# A nanobody interface on a UTRA domain-containing protein

A helical tyrosine stood out in the binding site on the UTRA domain-containing protein from Streptomyces olivaceoviridis, because both CDR2 and CDR3 of the starting nanobody leaned against it. Every structure described here was computed, and every effect on binding was judged from a prediction model's assessment of the interface rather than measured.

Target sequence: MRTPLAPPPPPGGPPPPPPGGGAGGGGGRPPPPHDTVIRLERLRSDGDDPLVYSVASIVRDAIPGPVRHFDWSGSLSDMLAAHGHPPVSSAARLSAVELPEDVQRRYSLGGFGPWLLISETVITPAGRPVLYAEDYHRGDAFAFNVLRR

Starting nanobody: QVQLQESGGGLVQAGGSLRLSCAASGRTSSIKDMGWFRQAPGKEREFVAAVLFIRSITYYADSVKGRFTISRDNAKNTVFLQMNSLKPEDTAVYYCAGNTYGLNFDDPEFYNYWGKGTQVTVSS

Predicted starting complex, target first:
Amino acid sequence: MRTPLAPPPPPGGPPPPPPGGGAGGGGGRPPPPHDTVIRLERLRSDGDDPLVYSVASIVRDAIPGPVRHFDWSGSLSDMLAAHGHPPVSSAARLSAVELPEDVQRRYSLGGFGPWLLISETVITPAGRPVLYAEDYHRGDAFAFNVLRR
Amino acid sequence: QVQLQESGGGLVQAGGSLRLSCAASGRTSSIKDMGWFRQAPGKEREFVAAVLFIRSITYYADSVKGRFTISRDNAKNTVFLQMNSLKPEDTAVYYCAGNTYGLNFDDPEFYNYWGKGTQVTVSS
């Protein structure tokens, strides 16, 4: 199994915005609480088998323009680099956790046992933190090899 | 590089039913979920329903729960919206939408593919 930072973005540009699309949430839901960040939830899978649940907080002004103009399925690091914020380092923490109960209910992710959480802050050459990510990997689908000397 | 086409809209009396279809074509392998939004004249676009392709998990706006059902034909990248017990306040242009990462399903800002819309009119 592969655990990429993100797949490459798909070819082509974003479609034109639809009529009446805009800021503020659709369907009466409140807008996301990210005036200074974009909060992105992603679920990576192998067919119907969920593997990684991700929450990313991306500094809003690092990717200027309407959110709908971007393909959020691809590499966030590549997107940041394309906008002049190339990542140069990150600090990551690994933890064994349970997936939050509300996430389990909302996305039917219960019953998969413990998850490996990788919490990561990504920094540009100017020392600017531009991305904070929490990636929950299924414990039964992920292996981490460490060589000790 | 994905095109979405809605069909099935029209005029119906209150209490009646309609079934909307949305067919996806082009490079559809990247689509992780599809949803329905609607916009009445003078109002903002609002979320109606969505289906995550993984495990076919469905979501509904509170205003349509119990009356509307979203479903998917897995083989054809087609979703349907069965609308029962229609009310005059359901009158709107209904838009099909698709996104490539499968979550943030009720925020239209996170949908990167949109149909042209189909009119639904519910007479009293």

Residues are numbered sequentially along each chain, not by an antibody scheme, making that tyrosine the target's Y107. Each round made one change to the working design, the best obtained so far.

## The CDR2 arginine and the CDR3 contacts near target W72 and R68

Round 1 made the change R55G in CDR2. The arginine had rested against target D48, formed a backbone hydrogen bond to it, and hydrogen-bonded to the backbone of target S108. Its removal was predicted to be very harmful, and the starting design was retained. The variant could not be placed reliably, probably because glycine both removed the link between these target loops and made CDR2 more flexible.

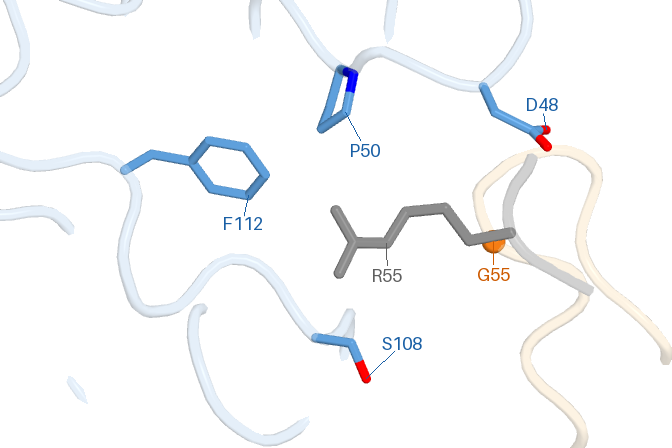
R55G laid onto the earlier pose near target D48 and S108, with the old side chain gray, the new residue orange and the target blue. These views use one predicted model apiece and draw its polar contacts as dashes; a bond that most other predictions lack is treated as absent in the text.

In round 2, Y101H replaced a CDR3 tyrosine lying against target R42 and W72. The variant was predicted to bind more tightly and became the working design. Histidine kept both neighbours and also reached target L40, suggesting that the smaller ring fitted this surface more closely.

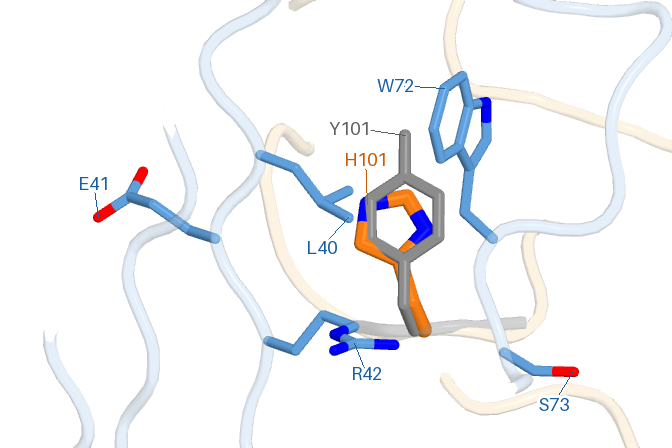
Y101H beside target L40, R42 and W72.

Round 3 introduced E109Y. The glutamate had touched target V67 and held target R68 through both a salt bridge and a hydrogen bond between backbones. Weaker binding was predicted, so the change was dropped. Tyrosine preserved the backbone bond and the V67 contact and reached target H34, but the added packing apparently could not replace the charge pairing.

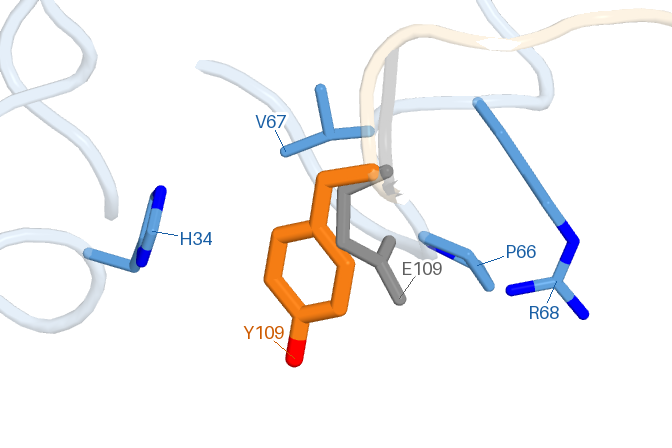
E109Y near target H34, V67 and R68.

The same glutamate, with its V67 and R68 contacts, was replaced in round 4 by E109L. This too was predicted to be harmful. Leucine kept the V67 contact and the backbone bond, and binder L52 now met target Y107. Both uncharged replacements lacked the salt bridge, the likeliest shared cause of their results.

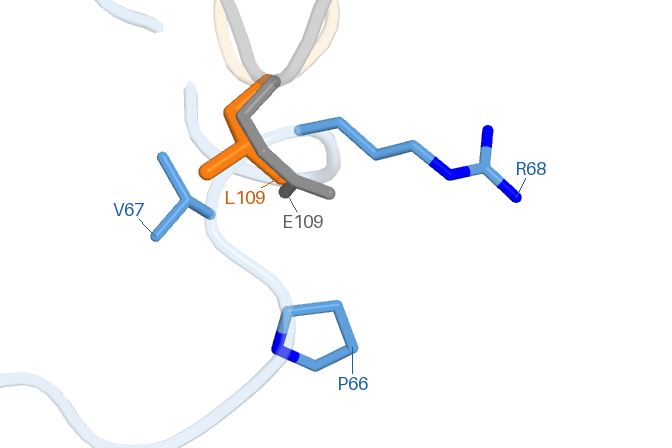
E109L beside target P66, V67 and R68.

## CDR3 across the target helix and strand edge

Round 5 tested F105P, at a phenylalanine that lay on target R106 and Y107. The variant was predicted to bind more weakly. Proline only grazed Y107, so reduced coverage of the helix was a plausible cause, perhaps together with a constrained backbone.

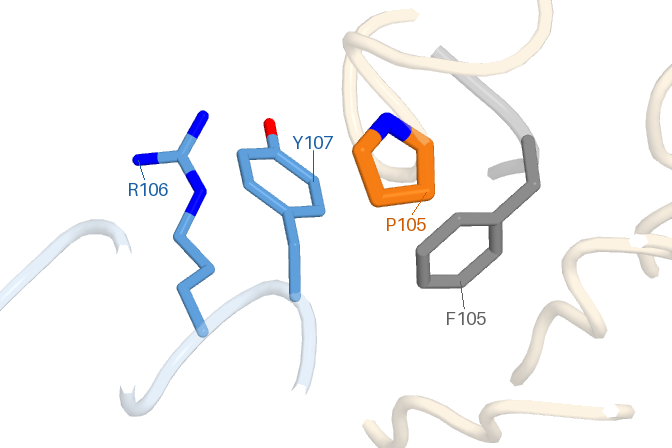
F105P next to target R106 and Y107.

In round 6, F105D put a carboxylate where the ring had met those same helix residues. The change was predicted to be severely harmful, and phenylalanine stayed. No dependable complex emerged. Although target R106 offered a positive charge nearby, stripping water from an aspartate against target Y107 would probably be costly.

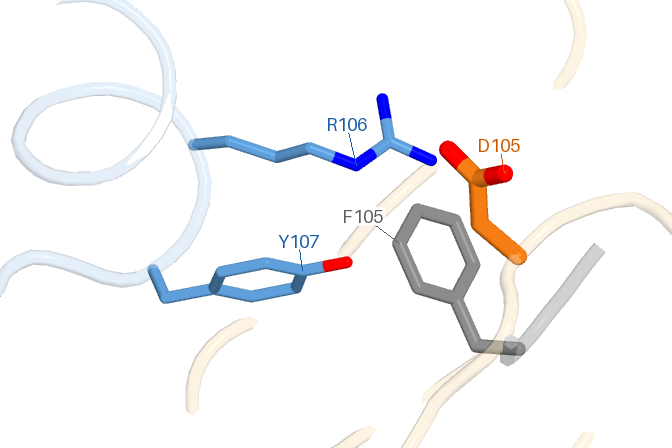
F105D laid onto the earlier pose beside target R106 and Y107.

Round 7 brought N104V to an asparagine that hydrogen-bonded to the backbone of target R39 and E41. Predicted binding weakened. Valine made no lasting contact and the nanobody shifted, loosening binder R55 from target D48 and binder H101 from target L40, and breaking a salt bridge between binder D106 and target R106. An amide can both donate and accept hydrogen bonds along a strand edge, so asparagine may have kept the loop in register.

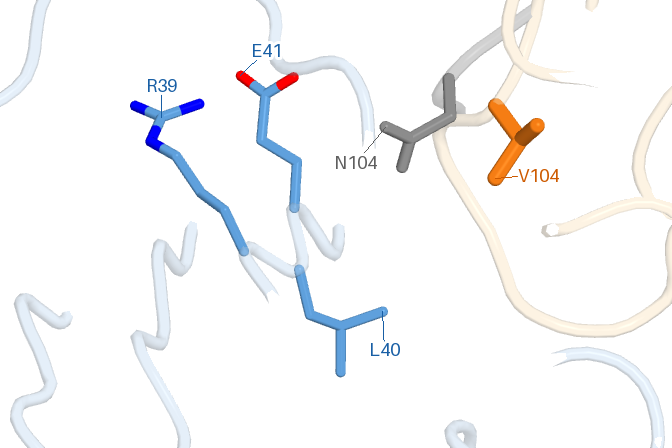
N104V alongside target R39, L40 and E41.

The change in round 8, F110I, replaced a ring seated among target I38, L40, V67 and W72. This variant was predicted to bind far more weakly and was discarded. Isoleucine merely brushed target I38, L40, V67 and R68. Binder L103 gained a backbone hydrogen bond to target Y107, but binder E109 lost its salt bridge and binder R55 its packing against target D48. The hydrophobic patch seemed to need the reach and breadth of phenylalanine.

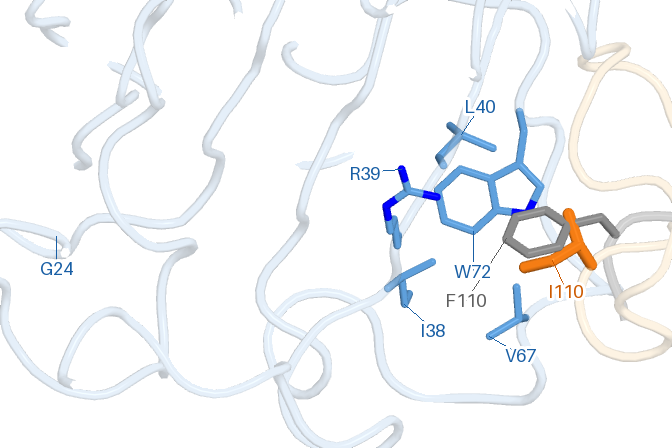
F110I among target I38, L40, V67 and W72.

## CDR1 and the contacts around target R106 to S108

Round 9 made D33L in CDR1, where the aspartate had no persistent contact with the target. The change was predicted to be helpful and was carried forward with Y101H. Leucine did not engage the target either, and the salt bridge from binder D106 to target R106 disappeared. The contacts therefore did not explain the gain, although an indirect effect on loop shape was possible.

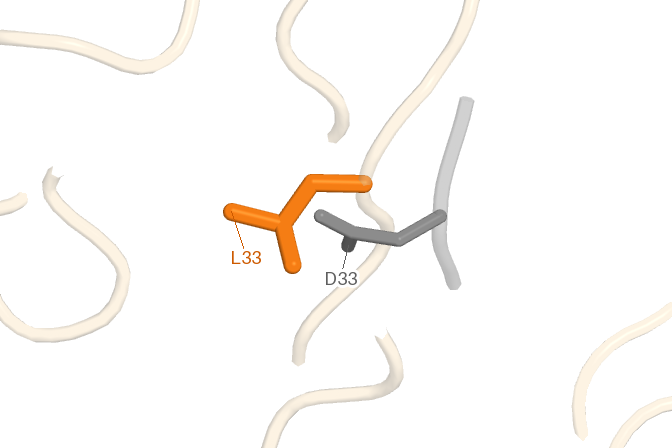
D33L, with no target residue close enough to be drawn.

In round 10, I57T altered a CDR2 isoleucine resting on target S108. The prediction was for weaker binding, and isoleucine was kept. Threonine scarcely reached S108, though binder H101 gained a hydrogen bond to the backbone of target E41. The smaller, more polar side chain probably gave up useful packing.

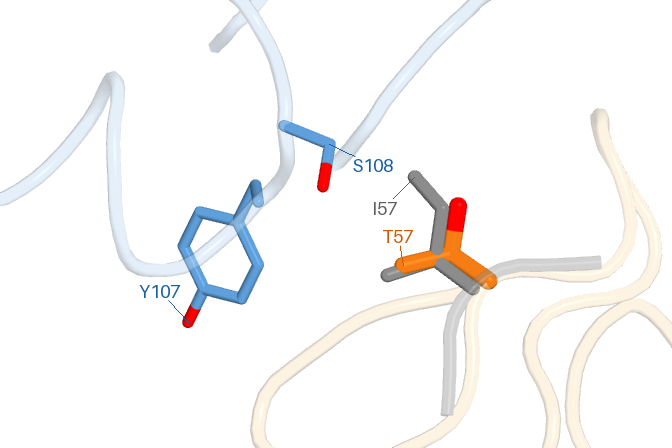
I57T near target Y107 and S108.

Round 11 applied R55G to the updated working design, whose arginine still joined target D48 and S108. Once again it was predicted to be very harmful. The nanobody took up a different position, with G55 just grazing target A91, which supported the idea that arginine helped to locate CDR2.

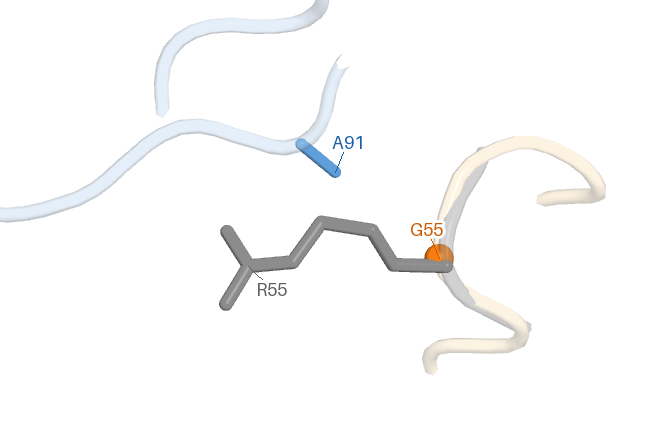
R55G near target A91, with the old binder laid onto the new pose.

Round 12 lengthened an acidic CDR3 side chain through D106E. The aspartate had made only glancing contact with target G25. The change was predicted to be harmless but brought no advantage, and it was not adopted. Glutamate formed a salt bridge with target R106, binder H101 paired its backbone with that of target L43, and binder N104 settled against target E41. These additions did not explain the neutral result, although exposed salt bridges often contribute little.

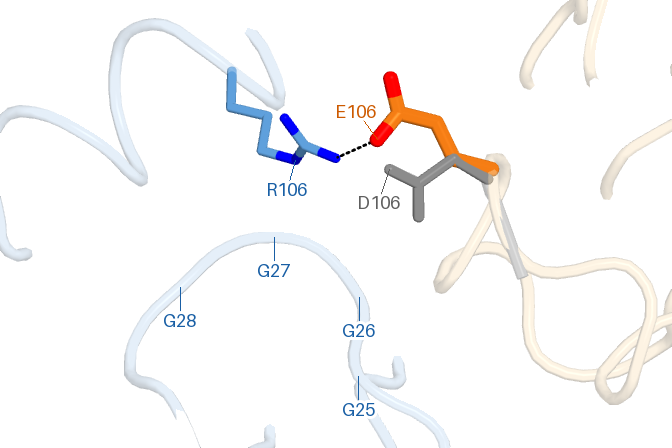
D106E with target R106 and the glycines G25 to G28.

In round 13, F105I exchanged the ring lying on target R106 and Y107 for a branched aliphatic group. Tighter binding was predicted, and the change joined Y101H and D33L in the working design. Isoleucine contacted Y107 alone, the nanobody shifted, and binder E109 moved off target V67. Taken with the proline and aspartate results, this suggested that the position needed a substantial nonpolar side chain but not an aromatic one. Why isoleucine surpassed phenylalanine was not evident from the contacts.

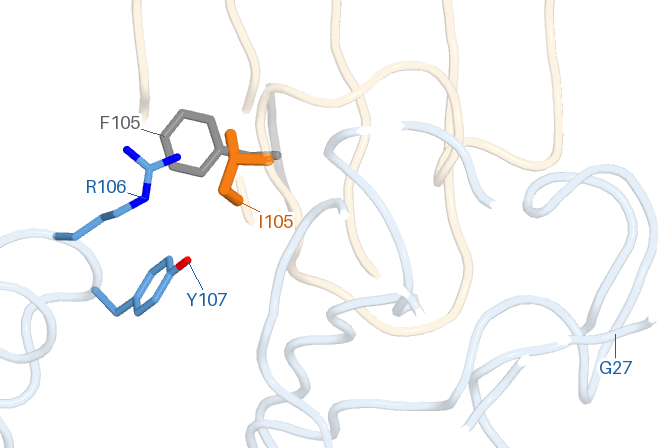
F105I beside target G27, R106 and Y107.

## The target D48 loop and the surface around L43

Round 14 tested R55V at the arginine that spanned target D48 and S108. The variant was predicted to bind much more weakly. Valine still touched D48, but the hydrogen bonds were gone, and as the nanobody moved, binder I54 came away from target S45, D48 and P50. Since neither glycine nor valine could substitute, arginine's length and hydrogen bonding appeared to support its neighbour as well.

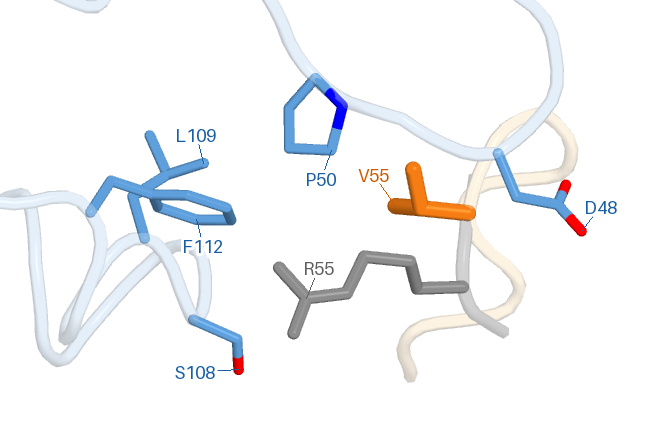
R55V near target D48, P50 and S108.

In round 15, I54V shortened that neighbour, which lay against target L43, S45, D48 and P50. The trimming was predicted to be harmless, with no clear gain, so isoleucine remained. In a shifted complex, valine kept all these contacts except P50, and binder N104 gained packing against target E41. The reach to P50 thus seemed dispensable.

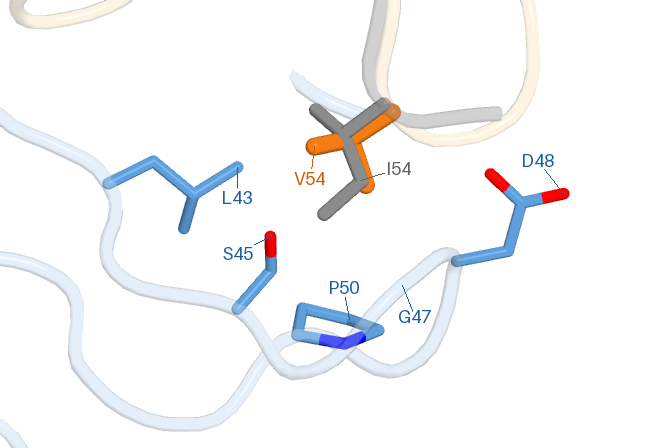
I54V among target L43, S45, D48 and P50.

Round 16 introduced L103I at a CDR3 leucine surrounded by target E41, R42, L43, Y53 and Y107. The change was predicted to be harmful. Isoleucine kept these neighbours and added backbone hydrogen bonds with E41 and Y107. The nanobody shifted, however, and despite new contacts elsewhere, binder H101 left target L40 and R42, and binder I54 left target P50. Branching closer to the backbone may have disturbed the seating of the loop.

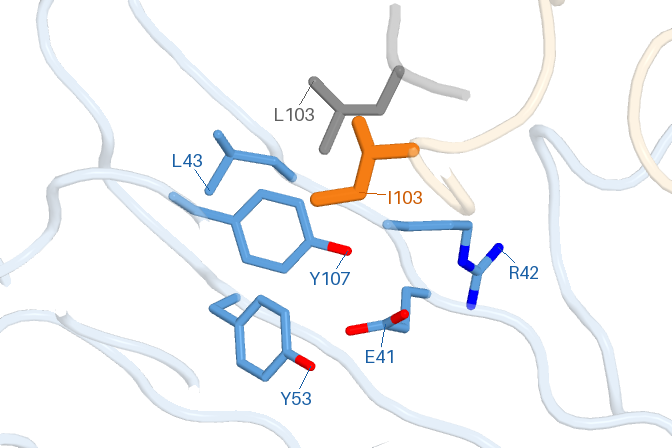
L103I surrounded by target E41, R42, L43, Y53 and Y107.

With L103W, round 17 placed an indole where leucine had sat between the target's strands and Y107. Far weaker binding was predicted. No trustworthy arrangement of the complex was found, most simply explained by tryptophan being too large for the space.

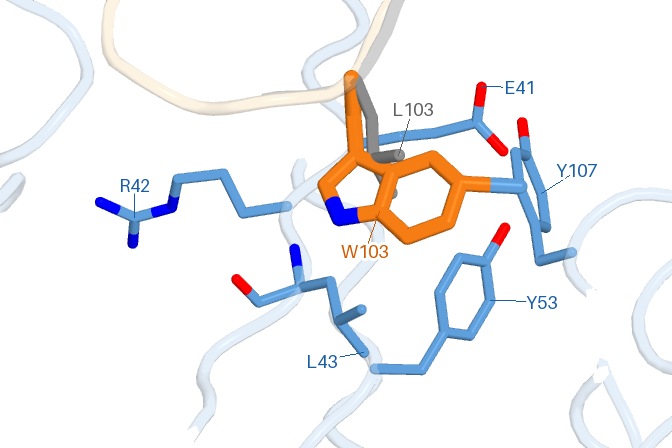
L103W with target L43, Y53 and Y107.

Round 18 made L103Q, putting a polar amide among the same target neighbours. This variant was predicted to bind more weakly, and leucine was retained. Glutamine hydrogen-bonded to the backbone of target L43 but lost target Y53. Although other contacts formed, binder I54 withdrew from target L43, S45 and P50. Together, the replacements suggested a pocket sensitive to shape, size and polarity.

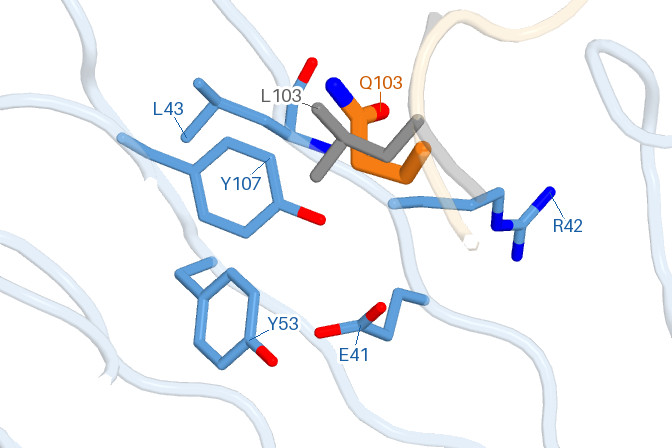
L103Q with target E41, L43, Y53 and Y107.

## The interface as a whole

The best design combined D33L, Y101H and F105I. It was predicted to bind far more tightly than the starting nanobody, and its interface was modelled with confidence.

Final nanobody: QVQLQESGGGLVQAGGSLRLSCAASGRTSSIKLMGWFRQAPGKEREFVAAVLFIRSITYYADSVKGRFTISRDNAKNTVFLQMNSLKPEDTAVYYCAGNTHGLNIDDPEFYNYWGKGTQVTVSS

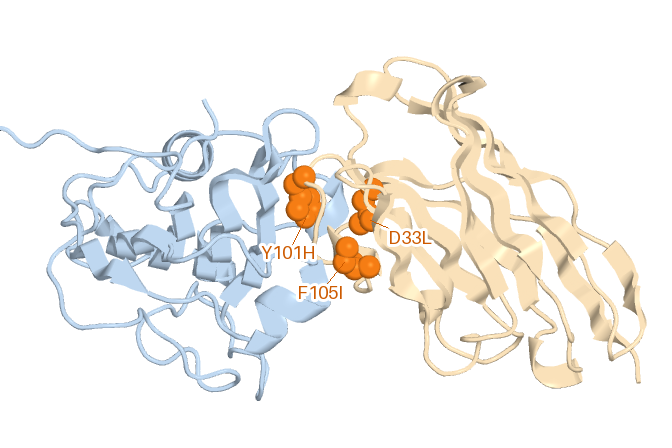
The final complex, with the target pale blue, the binder pale orange and the side chains changed by D33L, Y101H and F105I as orange spheres.

The predictions favored a CDR3 with closely fitted side chains: leucine at 103 between the target's strands and Y107, phenylalanine at 110 over target I38, L40 and V67, isoleucine at 105 against Y107, and histidine at 101 beside target R42 and W72. They also favored specific polar anchors, with binder R55 linking target D48 and S108, binder N104 bonding to the strand backbone, and binder E109 pairing with target R68. Isoleucine was preferred at binder position 57 and, for reasons unresolved, leucine at 33, while positions 54 and 106 tolerated conservative changes.

The changes most strongly disfavored were shortening binder R55, shrinking F110, placing an acid at 105 and crowding 103 with a large ring. Extra contacts alone did not predict tighter binding, particularly when they came at the expense of these anchors.